Engineer: The target is the chaperone modulatory protein CbpM from Maricaulis: MSENLTANEIIDAVAALTAERLTTYIEIGIIMPIQGEAGPLFAPVDCARLQLICELEQSHELADEALEMVMSLVDQLHSARADLQALGAAVDAQPVAVREQVLAAWRARRGG

The starting design is a 92-residue minibinder: VEERFERLLREFREELERILREYAGDPEEARRRIREAFSEYIRRARRLAEELLEEAERRGHHHHRERRRIIALYMVALIEGYDEFLTAMSKL

Predicted starting complex, target first:
């Protein structure tokens, strides 16, 4: 997590990524660099994000505006799933009686 | 078709779980291996999409609609894999 990459390093690490495309992705806001002392830095997870972005763009089915919308939705979906997983873990950490009460309440709300 | 993408995702998830177990004491190596696994998953998903598009072209009928469906399934597979990757990385 502390091993951030320079622009040159991430371009080398991600196949098909060019400096021009990286600049575009930053401009449209689908990759967010960390501000470093000597220039932009990228977290190691940004490699996977850029791989995804490059594959989506290479399909020729997404213009830049659509790519921005897709990545916004991807991020919202992941955040919602992460929140749900964290809530589930918190519930699972409770004594069985509490966990059963929560599950019963949850089922009642869904059943109406 | 949808089942083949689901199988790739399941295999990827299993590989991520294996990496997290084997390299529990070495987070930097685990991160490197998780990234490599995601790259391989993308390559496999792309190959599957290409195979399916070739099969659809050979059949001829419904080429444009079937092509769009295959591309949509491929994009979903990439997005689902990315979500699994983020989840695995969050455990490090």
């Amino acid at each position: 997590m502390s091993e951030n990459l320079t622009a040159n390093e991430i371009i080398d690490a991600v196949a098909a990524l060019t400096a021009e495309r990286l600049t575009t992705y930053i401009e449209i806001g689908i990759i967010m660099p960390i501000q470093g002392e000597a220039g932009p830095l990228f977290a190691p997870v940004d490699c996977a994000r850029l791989q995804l972005i490059c594959e989506l763009e290479q399909s020729h089915e997404l213009a830049d505006e659509a790519l921005e919308m897709v990545m916004s939705l991807v991020d919202q979906l992941h955040s919602a799933r992460a929140d749900l997983q964290a809530l589930g873990a918190a519930v699972d950490a409770q004594p069985v009686a509490v966990r059963e009460q929560v599950l019963a309440a949850w089922r009642a709300r869904r059943g109406g | 078709v949808e089942e083949r993408f689901e199988r790739l995702l399941r295999e990827f998830r299993e590989e991520l779980e294996r990496i997290l177990r084997e390299y529990a004491g070495d987070p930097e190596e685990a991160r490197r291996r998780i990234r490599e696994a995601f790259s391989e998953y993308i390559r496999r998903a792309r190959r599957l999409a290409e195979e399916l598009l070739e099969e659809a072209e050979r059949r001829g009928h419904h080429h444009h609609r079937e092509r769009r469906r295959i591309i949509a399934l491929y994009m979903v597979a990439l997005i689902e894999g990315y979500d699994e990757f983020l989840t695995a990385m969050s455990k490090l």

How does it sit?

Analyst: Its second helix lies along target Ala48, Gln51 and Glu55. Its third covers target Val45, Leu52, Leu56 and Val74, with polar links to Arg49, Glu55, His78 and Arg81. All structures and shifts in binding here are computed, with no measurement to confirm them.

Engineer: The first trial is R35L/I42M. Binder Arg35 grazes target Pro44 and Cys47, and Ile42 rests against target Glu55. Is the predicted effect on affinity enhancing, neutral or detrimental?

Analyst: Strongly enhancing, so both changes carry forward. Leu35 nestles against target Pro44, Cys47 and Ala48, while Met42 meets target Gln51. Leucine probably suits that nonpolar patch better than a charged arginine, though either change could be responsible.

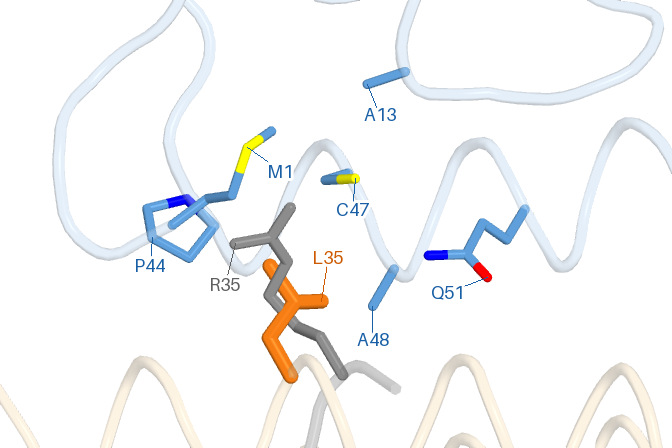
R35L, with the old side chain gray, the new one orange, and target residues including Pro44, Cys47 and Ala48 blue. Each close-up shows one of several predicted models, with close polar atoms joined by dashes; a bond that most other predictions lack is treated as absent in the text.

Engineer: In R31E/F38Y, the old Arg31 touches target Ser2 and Pro44, and Phe38 touches target Ala48 and Gln51. Is this variant expected to bind worse than the best design so far?

Analyst: No, better, and both changes stay. Glu31 retains target Pro44. Tyr38 keeps the ring's contacts and adds a hydrogen bond to the backbone of target Ala48. That bond may help, but the pairing leaves its share unknown.

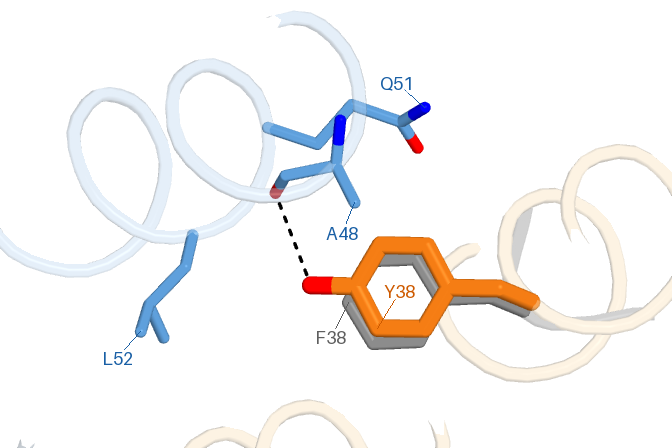
F38Y beside target Ala48, Gln51 and Leu52.

Engineer: Binder Ser39 hydrogen-bonds to target Gln51. True or false: with S39T, predicted binding falls below the best design so far.

Analyst: False; it is predicted to bind about as well, and serine stays. Threonine preserves the bond and adds packing against target Gln51, but its extra methyl apparently offers little.

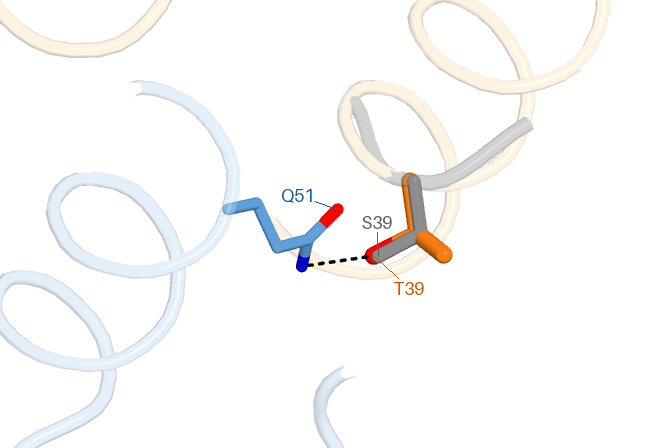
S39T beside target Gln51.

Engineer: Y38I replaces the tyrosine that bonds to target Ala48 and leans on Gln51. Ranked against the best design so far, which is predicted to bind more strongly?

Analyst: The best design so far, by a wide margin. Ile38 touches only target Ala48, without the hydrogen bond, and binder Glu31 and Leu35 lose contacts too. A short, branched side chain probably cannot span the surface that an aromatic ring covers.

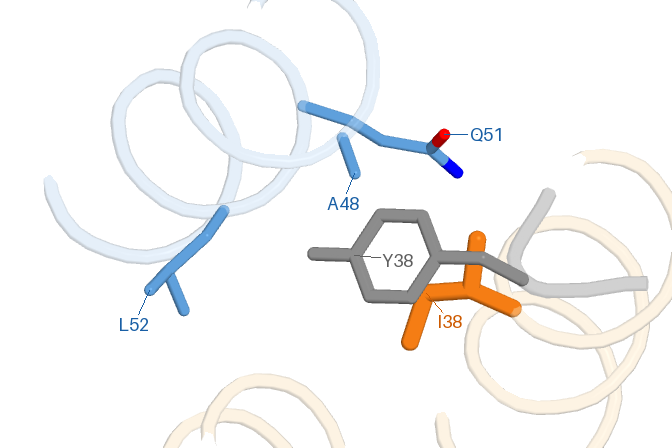
Y38I beside target Ala48, Gln51 and Leu52.

Engineer: Binder Leu86 lies against target His78. How would you classify the modelled effect of L86K?

Analyst: Strongly detrimental. Lys86 still touches target His78 and forms a salt bridge with target Asp75, but it also approaches target Arg49. Repulsion there, plus the cost of partly burying a charge, may outweigh the bridge.

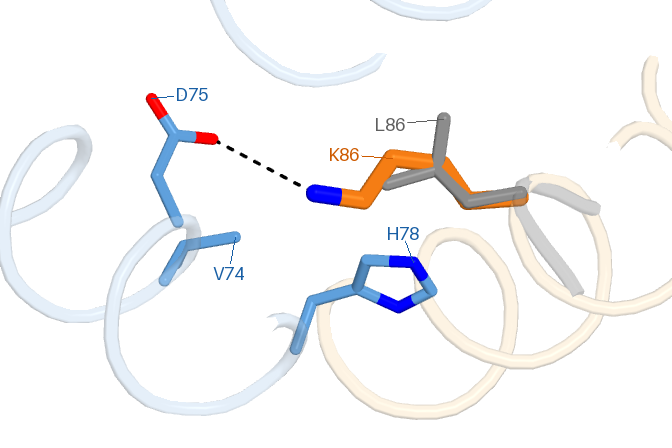
L86K among target Val74, Asp75 and His78.

Engineer: For E31F/Y74Q, Glu31 touches target Pro44, while Tyr74 hydrogen-bonds to target Glu55 and rests on Ser59. Should we expect worse binding?

Analyst: Yes, the prediction is worse. Phe31 reaches target Met1, Pro44 and Val45, but Gln74 makes hardly any contact, and binder Leu35 loses target Pro44. Losing the tyrosine's interactions is a plausible cause, though the phenylalanine may contribute.

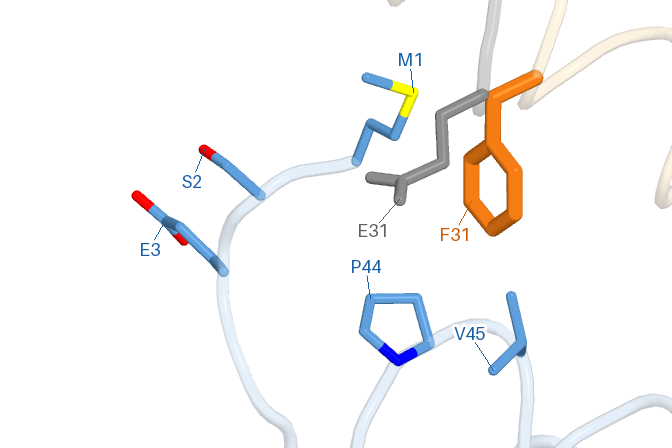
E31F near target Met1, Pro44 and Val45.

Engineer: E31L/D83L replaces Glu31, on target Pro44, and Asp83, which hydrogen-bonds to target His78 and forms a salt bridge with Arg81. True or false: modelled binding weakens.

Analyst: True, it is expected to bind less well. Leu31 touches target Ser2 and Pro44, and Leu83 meets target Leu77, His78 and Arg81 without either polar link. Binder Leu35 also loses packing. The new nonpolar contacts seem not to repay those losses.

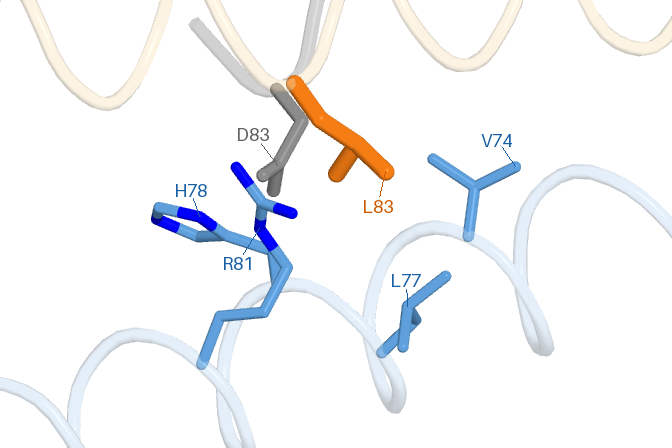
D83L facing target Leu77, His78 and Arg81.

Engineer: E31I/D83Q replaces those same residues, with the same starting contacts. Which ranks higher in predicted binding, this or the best design so far?

Analyst: The best design so far, by a long way. Ile31 touches target Ser2 and Pro44. Gln83 bonds to the backbone of target Val74 and lies against Leu77, His78 and Arg81. Target Arg81 loses its salt bridges to binder positions 80 and 83 while gaining one to Glu84. That exchange may be costly, but neither change is isolated here.

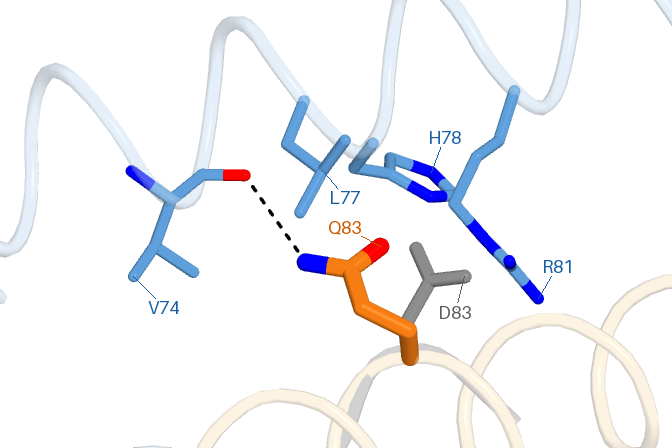
D83Q facing target Val74, Leu77, His78 and Arg81.

Engineer: In M75L/E80Y, Met75 touches target Leu56 and His60, and Glu80 pairs with target Arg81. Is the prediction enhancing, neutral or detrimental?

Analyst: Neutral, so neither is kept. Leu75 retains only target His60, and Tyr80 trades the salt bridge for packing against target Leu77 and Arg81. Gains and losses may roughly cancel.

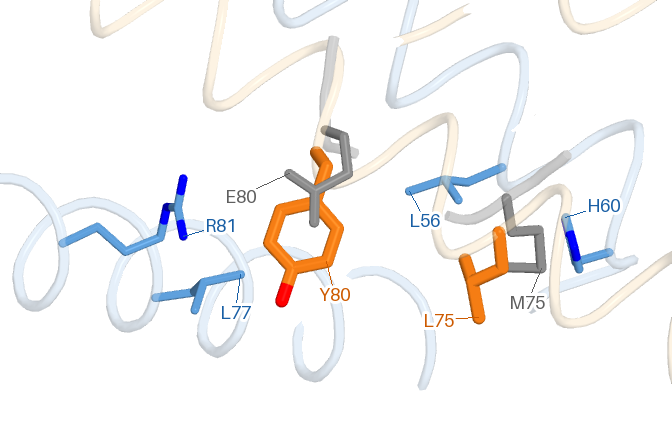
M75L/E80Y with target Leu56, His60, Leu77 and Arg81.

Engineer: Y74H/Y82Q replaces Tyr74, on target Glu55 and Ser59, and Tyr82, which contacts target Ala48, Leu52 and Val74 and hydrogen-bonds to Arg49. Is it predicted to bind worse?

Analyst: Yes, worse. His74 touches target Glu55 but hydrogen-bonds to His60 instead, and Gln82 keeps only target Leu52. Removing a ring that spans two target helices probably hurts, although the histidine could share the blame.

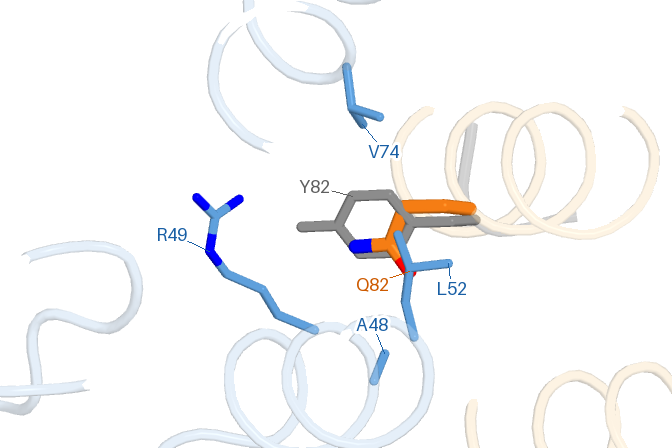
Y82Q among target Ala48, Arg49, Leu52 and Val74.

Engineer: Take E31I alone, replacing the glutamate on target Pro44. True or false: it no longer matches the best design so far in predicted binding.

Analyst: True, it comes out weaker. Ile31 still touches target Pro44, so local contacts don't explain the result, though distant ones disappear, including binder Glu80's salt bridge. The drop is smaller than with D83Q alongside.

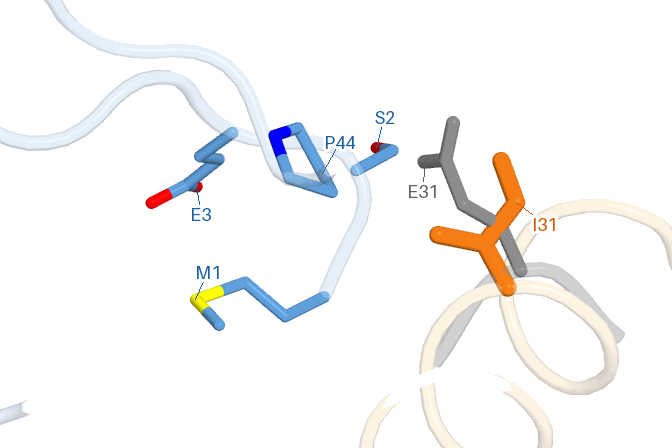
E31I near target Met1, Ser2, Glu3 and Pro44.

Engineer: For Y74K/L78R, both old residues contact target Glu55, and Tyr74 also touches target Ser59. How does its computed binding rank against the best design so far?

Analyst: The best design so far appears much stronger. Lys74 hydrogen-bonds to target Ser59 and Arg78 forms a salt bridge with target Glu55, but the tyrosine's bond is gone. Neighbouring positive charges may be poor substitutes for ring and leucine packing, even beside an acidic residue.

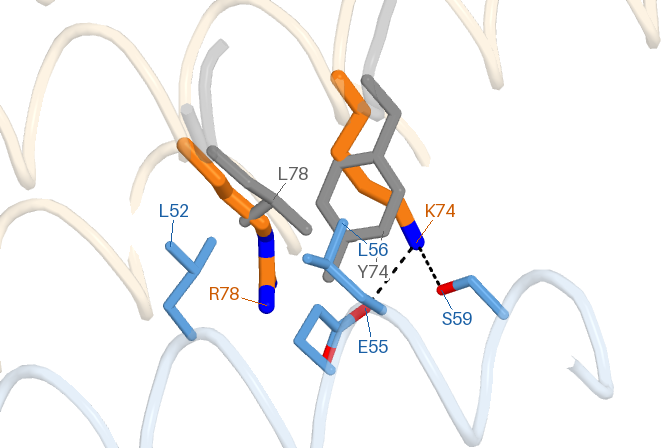
Y74K/L78R with target Leu52, Glu55, Leu56 and Ser59.

Engineer: M42H/Y74L replaces Met42, now against target Gln51 and Glu55, and Tyr74, against target Glu55 and Ser59. How do you classify the predicted effect?

Analyst: Detrimental. His42 keeps both neighbours, but Leu74 scarcely reaches the target, and binder Tyr38 loses its hydrogen bond. Every replacement of Tyr74 so far accompanies a decline, suggesting its reach and hydroxyl matter, though each comes with a second change.

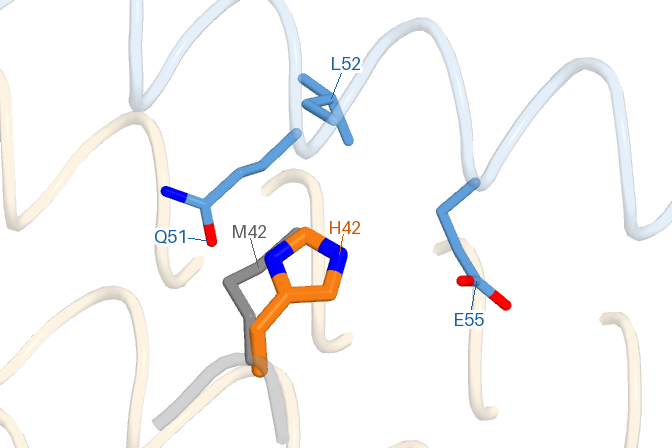
M42H beside target Gln51, Leu52 and Glu55.

Engineer: Binder Ile71 only brushes target His60. Is I71M expected to bind worse?

Analyst: No, better, and it carries forward. Binder Met71 settles against target Ser59 and His60, with a hydrogen bond from its backbone to His60. Binder Tyr74 also gains packing on target Glu55 and His60. The longer, flexible side chain probably closes a gap that isoleucine leaves open.

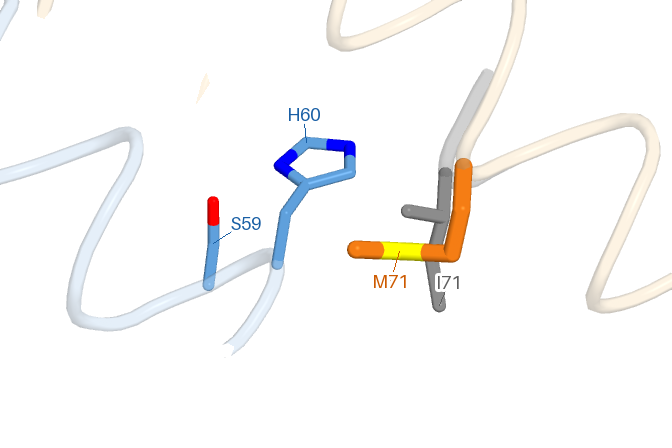
I71M beside target Ser59 and His60.

Engineer: In D83Q/T87S, Asp83 links to target His78 and Arg81, while Thr87 skims target His78 and Gln85. True or false: predicted binding drops below the best design so far.

Analyst: False; they look equivalent, and neither change is adopted. Gln83 loses the salt bridge but hydrogen-bonds to the target backbone at Val74 and His78 and touches Leu77, which may compensate. Ser87 remains peripheral. Glutamine thus seems tolerable in this setting, despite its poor showing alongside E31I.

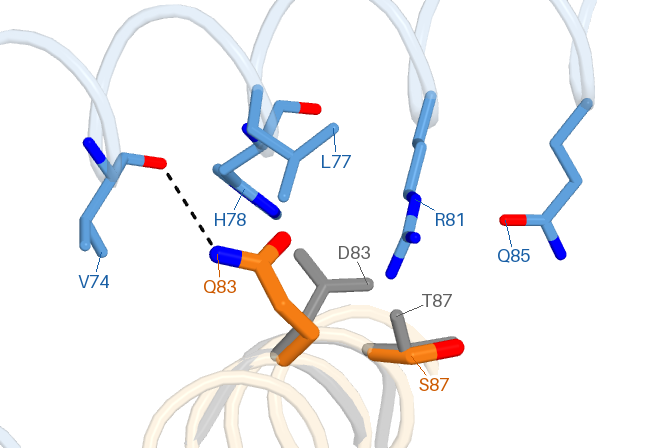
D83Q/T87S with target Val74, Leu77, His78, Arg81 and Gln85.

Engineer: For L35I/L78A, Leu35 now covers target Met1, Pro44, Cys47 and Ala48, and Leu78 touches target Glu55. Which is modelled to bind more strongly, the variant or the best design so far?

Analyst: The best design so far. Ile35 keeps only target Pro44, Ala78 barely reaches target Leu52, and binder Tyr38 loses its hydrogen bond. Both changes thin the packing, so either could account for the decline.

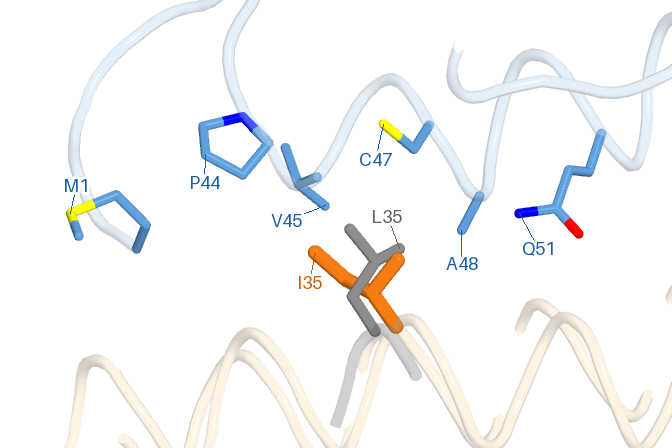
L35I near target Met1, Pro44, Cys47 and Ala48.

Engineer: Y82V replaces the ring lying among target Ala48, Arg49, Leu52 and Val74. Is its predicted effect enhancing, neutral or detrimental?

Analyst: Detrimental. Val82 reaches only target Leu52, and the hydrogen bond to target Arg49 is lost. Polar glutamine and nonpolar valine give up the same contacts, which suggests that this site needs tyrosine's size and perhaps its hydroxyl.

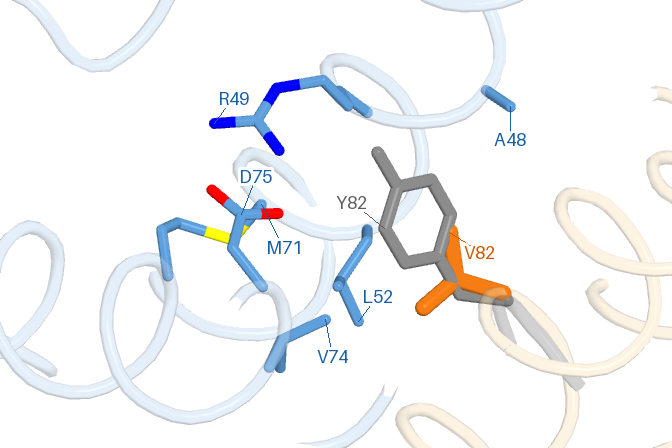
Y82V among target Ala48, Arg49, Leu52 and Val74.

Engineer: Which design comes out best overall?

Analyst: The one carrying R31E/R35L/F38Y/I42M/I71M. It is predicted to bind far better than the start, with a confidently modelled interface: VEERFERLLREFREELERILREYAGDPEEAERRILEAYSEYMRRARRLAEELLEEAERRGHHHHRERRRIMALYMVALIEGYDEFLTAMSKL

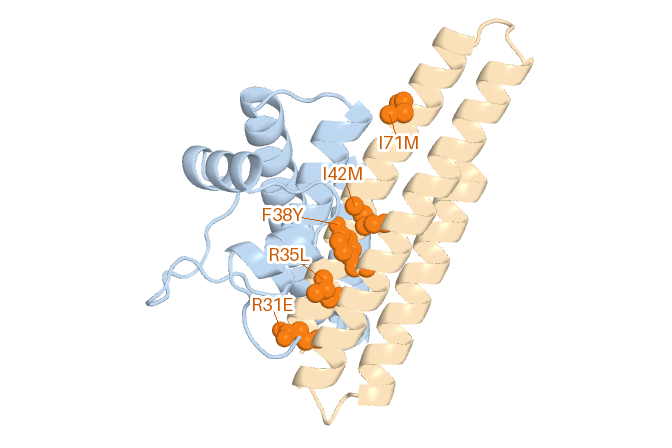
The final complex, with the target pale blue, the binder pale orange, and side chains that differ from the start as orange spheres.

Engineer: What does this target want from a binder?

Analyst: On the binder's second helix, the predictions favor Leu35 on the nonpolar patch around target Pro44, and Tyr38 with its ring and its bond to target Ala48. Met42 accompanies Leu35, though its own contribution is unknown. Glutamate beats isoleucine at binder position 31, and either serine or threonine serves at 39.

On the third helix, they favor a long, flexible Met71 reaching target Ser59 and His60, a large aromatic Tyr82 spanning two target helices, and a nonpolar Leu86 against target His78. Paired changes also support keeping binder Tyr74, Leu78 and a hydrogen-bonding side chain at 83.

They disfavor shrinking the binder's interface tyrosines, putting lysine at 86, or placing positive charges at 74 and 78 together, even when a new salt bridge forms.